# Tuning a minibinder against a gamma-glutamylcyclotransferase

The starting design was an 87-residue minibinder that rested mainly through its second and third helices on a gamma-glutamylcyclotransferase from Mucilaginibacter.

Target sequence: MEITNRFLFVYGTLLQPGNEFADYLNKHCKFINKGKVNGRLYDIGEYPGAVINNAEALFIHGGIFMMDEPEVILNIIDDYEGIGEAYDHPQEYTRELVNILTVNGAENCWMYLYNLPVSTYRQIISGDYMLYLNNAAK

Starting binder: MTLEEILAKYREKMGKKLLYLVRKAVEEGPEAVTESSMKSVIRVARKKGFDDLADEVEALGSVEAFREAILAYKDYEERNGGFLLYR

Predicted starting complex, target first:
Amino acid sequence: MEITNRFLFVYGTLLQPGNEFADYLNKHCKFINKGKVNGRLYDIGEYPGAVINNAEALFIHGGIFMMDEPEVILNIIDDYEGIGEAYDHPQEYTRELVNILTVNGAENCWMYLYNLPVSTYRQIISGDYMLYLNNAAK
Amino acid sequence: MTLEEILAKYREKMGKKLLYLVRKAVEEGPEAVTESSMKSVIRVARKKGFDDLADEVEALGSVEAFREAILAYKDYEERNGGFLLYR
Repeated sequence: MEITNRFLFVYGTLLQPGNEFADYLNKHCKFINKGKVNGRLYDIGEYPGAVINNAEALFIHGGIFMMDEPEVILNIIDDYEGIGEAYDHPQEYTRELVNILTVNGAENCWMYLYNLPVSTYRQIISGDYMLYLNNAAK
Repeated sequence: MTLEEILAKYREKMGKKLLYLVRKAVEEGPEAVTESSMKSVIRVARKKGFDDLADEVEALGSVEAFREAILAYKDYEERNGGFLLYR
């Protein structure tokens, strides 16, 4: 790969208003399209975690964003997600290129995947974290 | 400032690190917070320029003291209405 992939699939709190980290990312990422991927979404506590599985009937829903400076932005998000040599193992998240389904076909996007056991967490059946938060606020 | 107040000051600026450690301590017990975790907090704080946080954690001198600080931080956040693990 000659150029770092510019697409980021966001399914969680990363672009949620009221967080200065999220505000930075909103300045540097442009929304491209809705997307989804087969898998399950969990409420980890204060933030969600995604576990993808191509055989899964359920979907994780989110948005595809184009990063203006992917190397810089991914370094910042990695650090926020606890990925890097300064962090102990096992890490809570990994970052992977994932094939994300859109109305126009598939796009390869960076995605943060939960890397720890999920059996004790509530599954978000809809796969839609923003919908889940909106329903909890009611 | 107390250490739990300094931890709260940096809650979001440390990303998910502090919430993760609190959750480990609650769900798996304080022993799940390891010396490696303590060192990681110091390294991350130094990398980000949060020298007041790094100095205070280093000054604790033991992982046992660090575990107590994480539990005190959890209690501080709960008293101040901010820490909800199961929303």

On binder helix 2, Lys16 sat among target Tyr47, Tyr80, Glu81 and Tyr93, while Arg23 paired with target Glu92. Helix 3 ran along the target loop containing Ala86, Tyr87 and Asp88. All structures and binding effects described here were computed, not measured. Each trial was compared with the baseline, meaning the best design up to that point.

## 1. Lysine 17 to leucine

Changing binder lysine 17 to leucine was predicted to be harmful. This helix 2 lysine had leaned against target Tyr87 and formed a salt bridge with Asp88. The variant could not be placed reliably, so the explanation is an inference: leucine offers hydrocarbon for the ring but no charge for the aspartate.

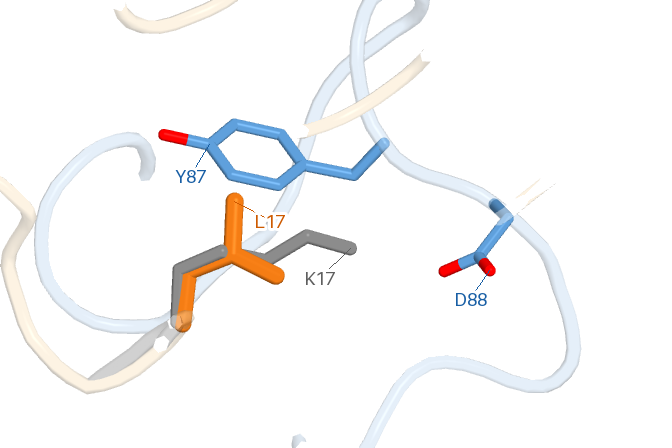
Lysine 17 (gray) to leucine (orange), overlaid on the earlier pose, with target Tyr87 and Asp88 in blue. In every panel, a dashed line is a polar contact in that particular model; the description keeps to bonds found in a majority of the models.

## 2. Serine 40 to phenylalanine

With serine 40 mutated to phenylalanine, the binder underperformed in silico. The serine, on helix 3, had hydrogen-bonded to the backbone of target Ala86. No trustworthy pose emerged, but phenylalanine cannot make that side-chain bond and was probably too bulky so close to the loop.

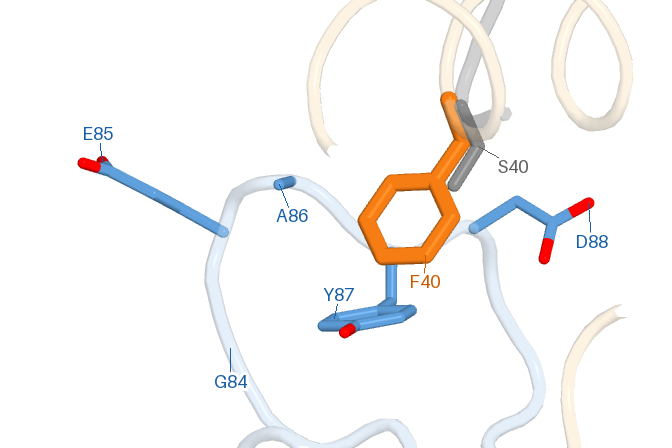
Serine 40 to phenylalanine, superimposed on the earlier pose beside target Gly84 through Asp88.

## 3. Tyrosine 20 to arginine

Computed binding went down when tyrosine 20 became arginine. From helix 2, the tyrosine had lain against target Glu92 and Leu116. A positive charge near a glutamate looks attractive, yet the variant's placement was uncertain. A flexible arginine may have been a poor substitute for the flat ring.

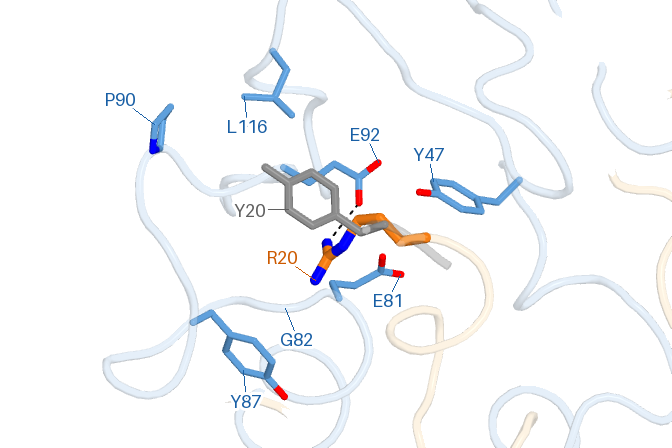
Tyrosine 20 to arginine, with target residues including Tyr47, Pro90, Glu92 and Leu116.

## 4. Lysine 48 to histidine

The calculation favored lysine 48 to histidine, and this variant became the baseline. On helix 3, a salt bridge to target Asp79 gave way to a hydrogen bond with the same residue. Binder Ser40 also gained a hydrogen bond to the backbone of target Asp88, so the shorter side chain may have let the helix settle better along the loop.

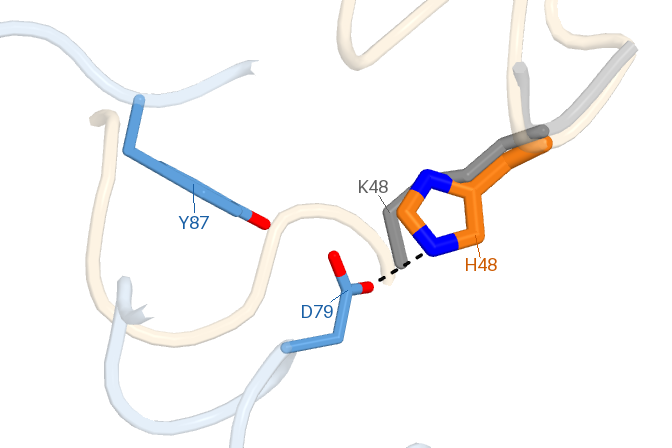
Lysine 48 to histidine, with target Asp79 and Tyr87.

## 5. Leucine 19 to aspartate

Leucine 19 to aspartate was strongly disfavored by the calculation. The helix 2 leucine had nestled against target Glu46 and Tyr47, and the variant had no dependable binding geometry. Aspartate probably cost nonpolar contact with the ring while bringing a negative charge close to the glutamate.

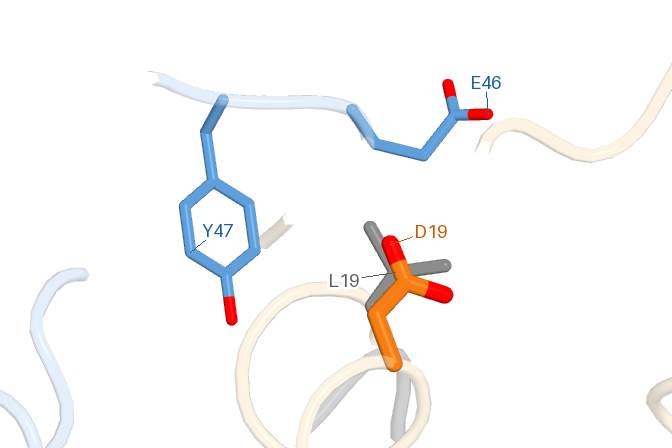
Leucine 19 to aspartate, laid over the earlier pose with target Glu46 and Tyr47.

## 6. Glycine 82 to aspartate

Mutating glycine 82 to aspartate sent computed binding sharply down. This binder loop residue had only grazed target Glu46, and the variant could not be positioned with confidence. So light a contact explains little, though charge repulsion or the loss of glycine's backbone freedom could have contributed.

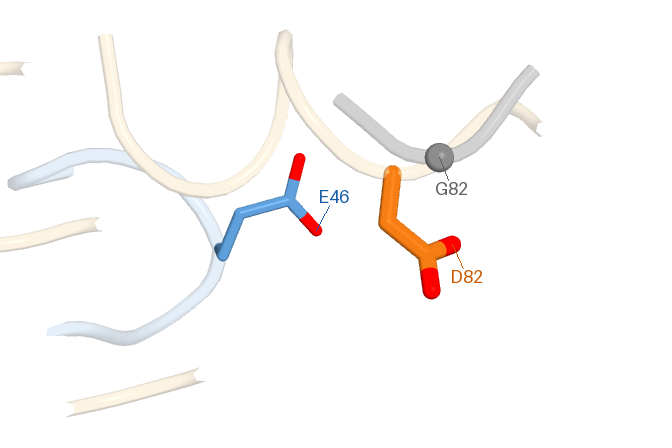
Glycine 82 to aspartate, overlaid on the earlier pose near target Glu46.

## 7. Tyrosine 20 to phenylalanine

Tyrosine 20 to phenylalanine was predicted to be very harmful. The mutation preserved the ring that had met target Glu92 and Leu116, but no reliable pose remained. Together with the arginine result, this suggested that both ring and hydroxyl mattered. The baseline showed no hydrogen bond from this tyrosine to the target, so its contacts did not account for the size of the drop.

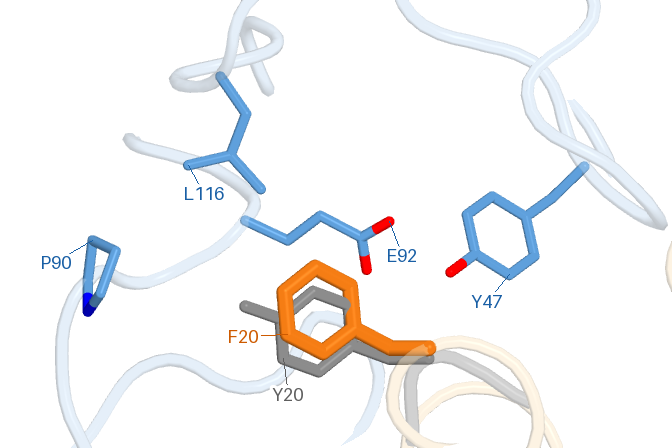
Tyrosine 20 to phenylalanine, set on the earlier pose with target Tyr47, Pro90, Glu92 and Leu116.

## 8. Leucine 19 to proline

With leucine 19 changed to proline, the binder far outperformed the baseline in silico and replaced it. Proline kept the contact with target Glu46 but not Tyr47. The gains lay elsewhere: binder Tyr20 hydrogen-bonded to the backbone of target Pro90, and target Asp88 picked up a salt bridge from binder Lys24 and a hydrogen bond from binder Ser40.

Proline usually disrupts helices but is better tolerated near their beginnings, where this one sat. It may have adjusted how helix 2 lay, without the negative charge that aspartate had brought.

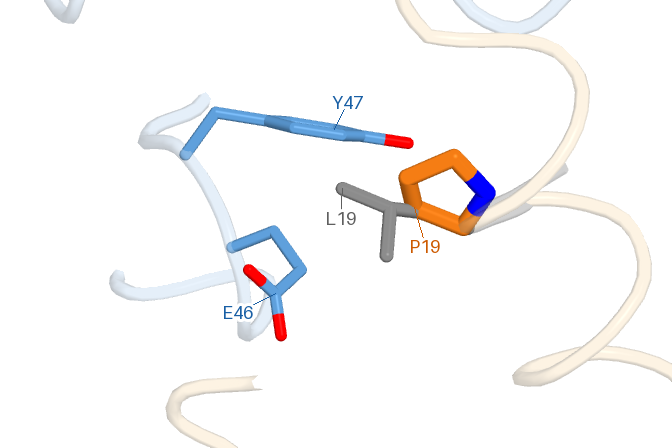
Leucine 19 to proline, with target Glu46 and Tyr47.

## 9. Lysine 24 to asparagine

Computed binding fell steeply on changing lysine 24 to asparagine. This helix 2 lysine had just acquired its salt bridge to target Asp88. The variant's position was unresolved, but a shorter, neutral amide presumably lacked the reach and charge to replace it.

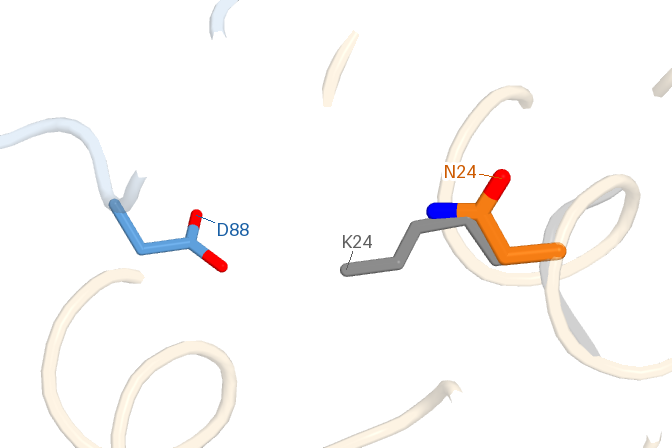
Lysine 24 to asparagine, superimposed on the earlier pose with target Asp88.

## 10. Glycine 15 to alanine

The calculation heavily disfavored glycine 15 to alanine. In the loop just before helix 2, the glycine had brushed target Phe21 and Tyr80. No convincing complex was obtained with alanine. Its methyl group may have crowded those rings or strained the turn leading into binder Lys16.

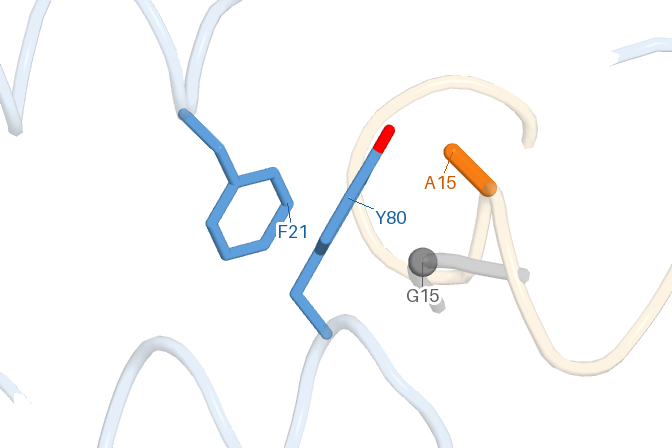
Glycine 15 to alanine, laid over the earlier pose with target Phe21 and Tyr80.

## 11. Glutamate 27 to glutamine

Glutamate 27 to glutamine was predicted to be helpful, and it joined His48 and Pro19 in the baseline. This helix 2 position kept its hydrogen bond to target Tyr121, although it no longer packed against that residue. Binder Pro19 meanwhile gained contact with target Tyr47. Shedding a negative charge while preserving the bond plausibly suited this acidic surface.

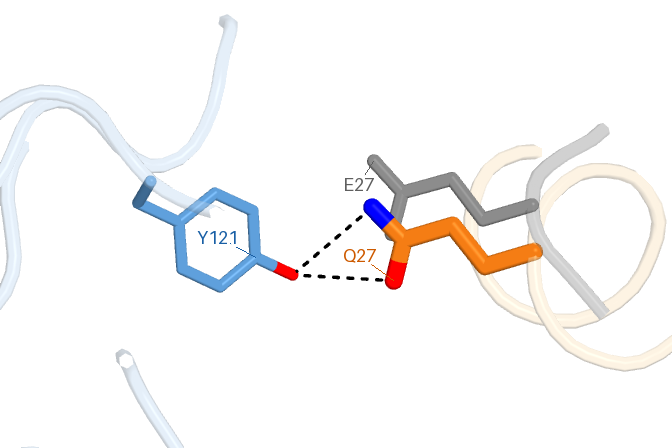
Glutamate 27 to glutamine, with target Tyr121.

## 12. Serine 37 to histidine

Changing serine 37 to histidine made the binder underperform badly in silico. The helix 3 serine had hydrogen-bonded to target Asp88, whereas histidine merely rested against it. Binder Lys24 lost its salt bridge to that aspartate, and binder Tyr20 lost its hold on target Pro90 and Leu116. The larger side chain seems to have disturbed the fit of both helices.

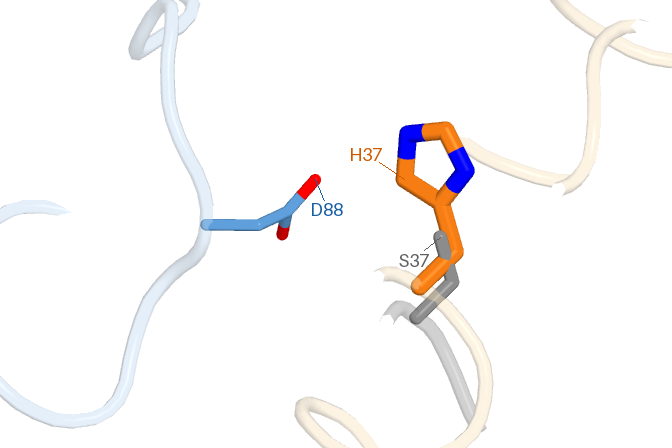
Serine 37 to histidine, with target Asp88.

## 13. Serine 40 to aspartate

Serine 40 to aspartate brought a large drop in computed binding. Serine had hydrogen-bonded to the backbone of target Ala86 and to both backbone and side chain of Asp88. Aspartate held no stable contact. Binder Lys17, Tyr20 and Arg23 lost interactions too, and new ones from binder Lys13, Thr34 and Lys47 did not compensate. Considering phenylalanine as well, this site appeared to need a small, neutral hydrogen-bond donor.

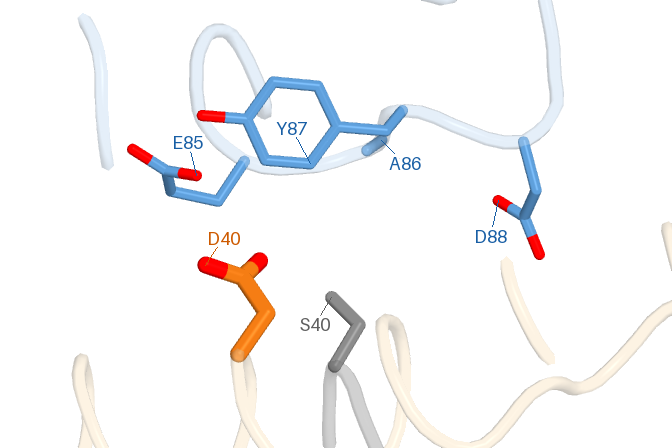
Serine 40 to aspartate, with target Glu85, Ala86, Tyr87 and Asp88.

## 14. Arginine 23 to serine

Shortening arginine 23 to serine was predicted to do substantial harm. From helix 2, arginine had pressed against target Ile44, Tyr47 and Tyr121, hydrogen-bonded to Tyr47 and formed a salt bridge with Glu92. The variant had no well-defined placement, probably because serine could supply neither the broad surface nor the charge.

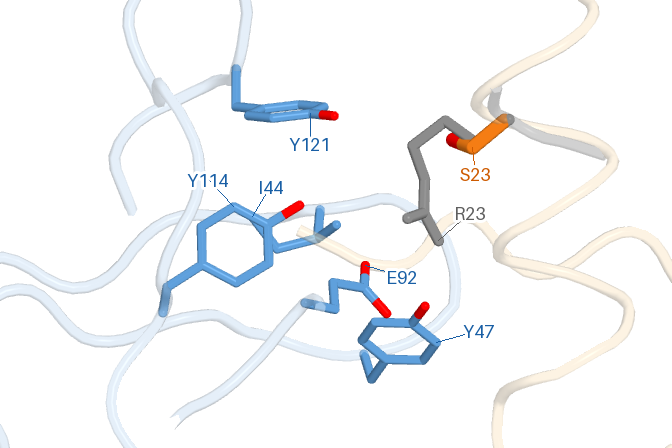
Arginine 23 to serine, overlaid on the earlier pose with target Ile44, Tyr47, Glu92, Tyr114 and Tyr121.

## 15. Lysine 47 to tyrosine

The mutation of binder lysine 47 to tyrosine underperformed by a wide margin in silico. The helix 3 lysine had formed a salt bridge with target Asp79, while tyrosine found no lasting partner. Binder Lys13 kept only packing contact with target Glu20 in place of a salt bridge. Binder Lys17 lost its bridge to target Asp88, and binder Pro19 parted from target Tyr47. A new hydrogen bond from binder Ser36 to target Asp88 apparently could not offset these losses.

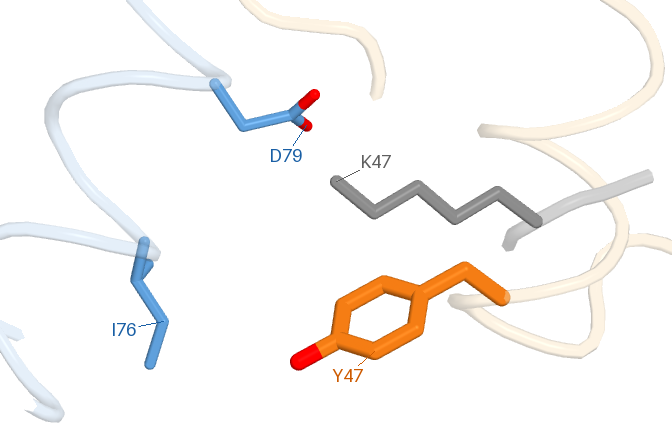
Binder lysine 47 to tyrosine, with target Ile76 and Asp79.

## 16. Lysine 16 to histidine

Computed binding went far down with lysine 16 changed to histidine. Histidine still fitted among target Tyr47, Tyr80, Glu81 and Tyr93 and kept the backbone-to-backbone bond with Tyr80. However, the salt bridge to target Glu81 became a hydrogen bond, and the bond to Tyr93 disappeared. Binder Arg23 and Ser40 also lost interactions. This pocket seemed to need lysine's charged tip as well as its packing.

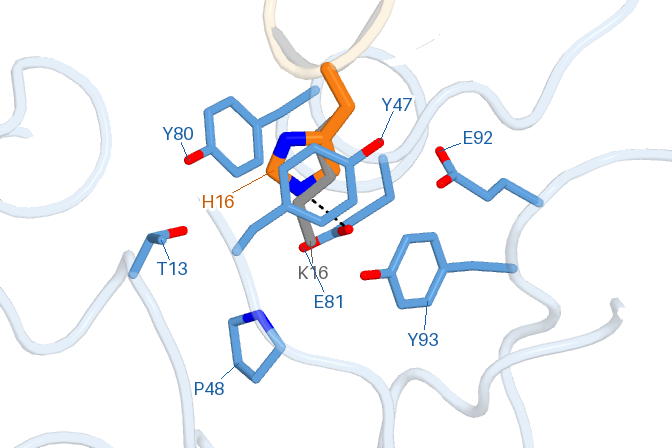
Lysine 16 to histidine, with target residues including Tyr47, Tyr80, Glu81 and Tyr93.

## 17. Lysine 17 to arginine

Lysine 17 to arginine was disfavored by the calculation. Arginine reproduced the contact with target Tyr87 and the salt bridge to Asp88, but binder Lys24 lost its bridge to that aspartate and binder Ser40 lost a hydrogen bond to it. Where leucine had lacked the charge, arginine's broader head may have displaced neighbors sharing the same partner.

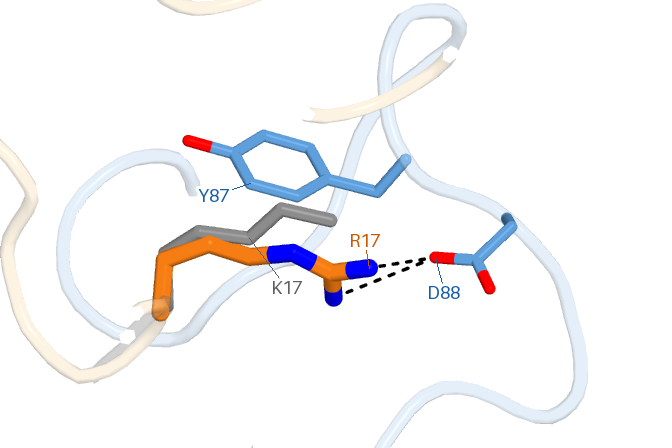
Lysine 17 to arginine, with target Tyr87 and Asp88.

## 18. Serine 37 to lysine

Mutating serine 37 to lysine was predicted to be severely harmful. It removed the hydroxyl that had bonded to target Asp88, and the resulting pose was unreliable. Lysine could in principle pair with aspartate, but as with histidine, there was probably too little room for it.

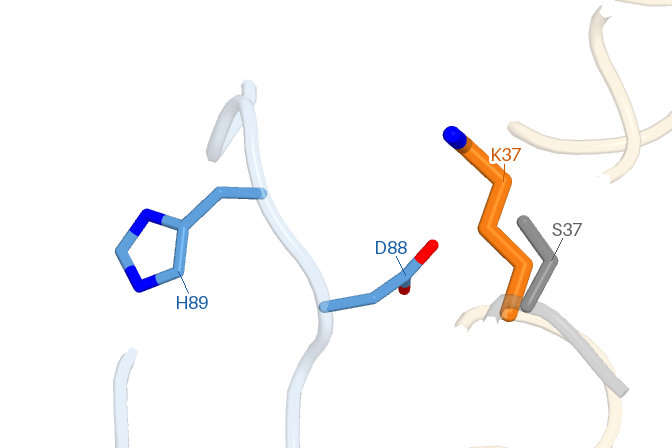
Serine 37 to lysine, set on the earlier pose with target Asp88 and His89.

## The final design and what this target wants

The best design was the one from trial 11, carrying lysine 48 to histidine, leucine 19 to proline and glutamate 27 to glutamine. It far outperformed the starting design in silico, and its interface was predicted with confidence.

Final binder: MTLEEILAKYREKMGKKLPYLVRKAVQEGPEAVTESSMKSVIRVARKHGFDDLADEVEALGSVEAFREAILAYKDYEERNGGFLLYR

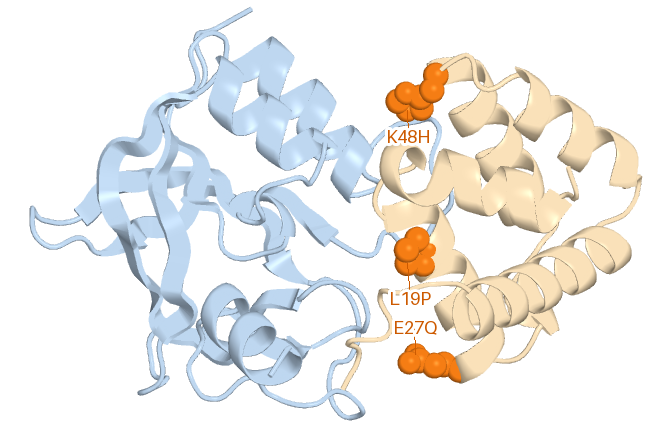
The whole final complex, with the target in pale blue, the binder in pale orange and the side chains changed from the start as orange spheres.

The predictions favored a binder that met this acidic, tyrosine-rich surface with well-placed positive charges. Helix 2 supplied Lys16 for the pocket around target Glu81, Arg23 for target Glu92 and the nearby rings, and Lys17 and Lys24 for target Asp88. Helix 3 supplied Lys47 for target Asp79. At binder position 20, tyrosine was preferred over both phenylalanine and arginine.

Against the target loop from Ala86 to Asp88, the calculation favored small hydroxyl side chains, namely binder Ser37 and Ser40. It also preferred hydrogen-bonding glutamine and histidine to the original charged residues at binder positions 27 and 48, proline at 19, and glycine at loop positions 15 and 82.

The changes to avoid, by these predictions, were adding aspartate near the target's acidic residues, enlarging those serines or glycines, and replacing the basic residues at binder positions 16, 17, 23, 24 and 47. Even a mutation that kept its own contacts could lower computed binding, so the whole network around target Asp88 is worth checking after any change.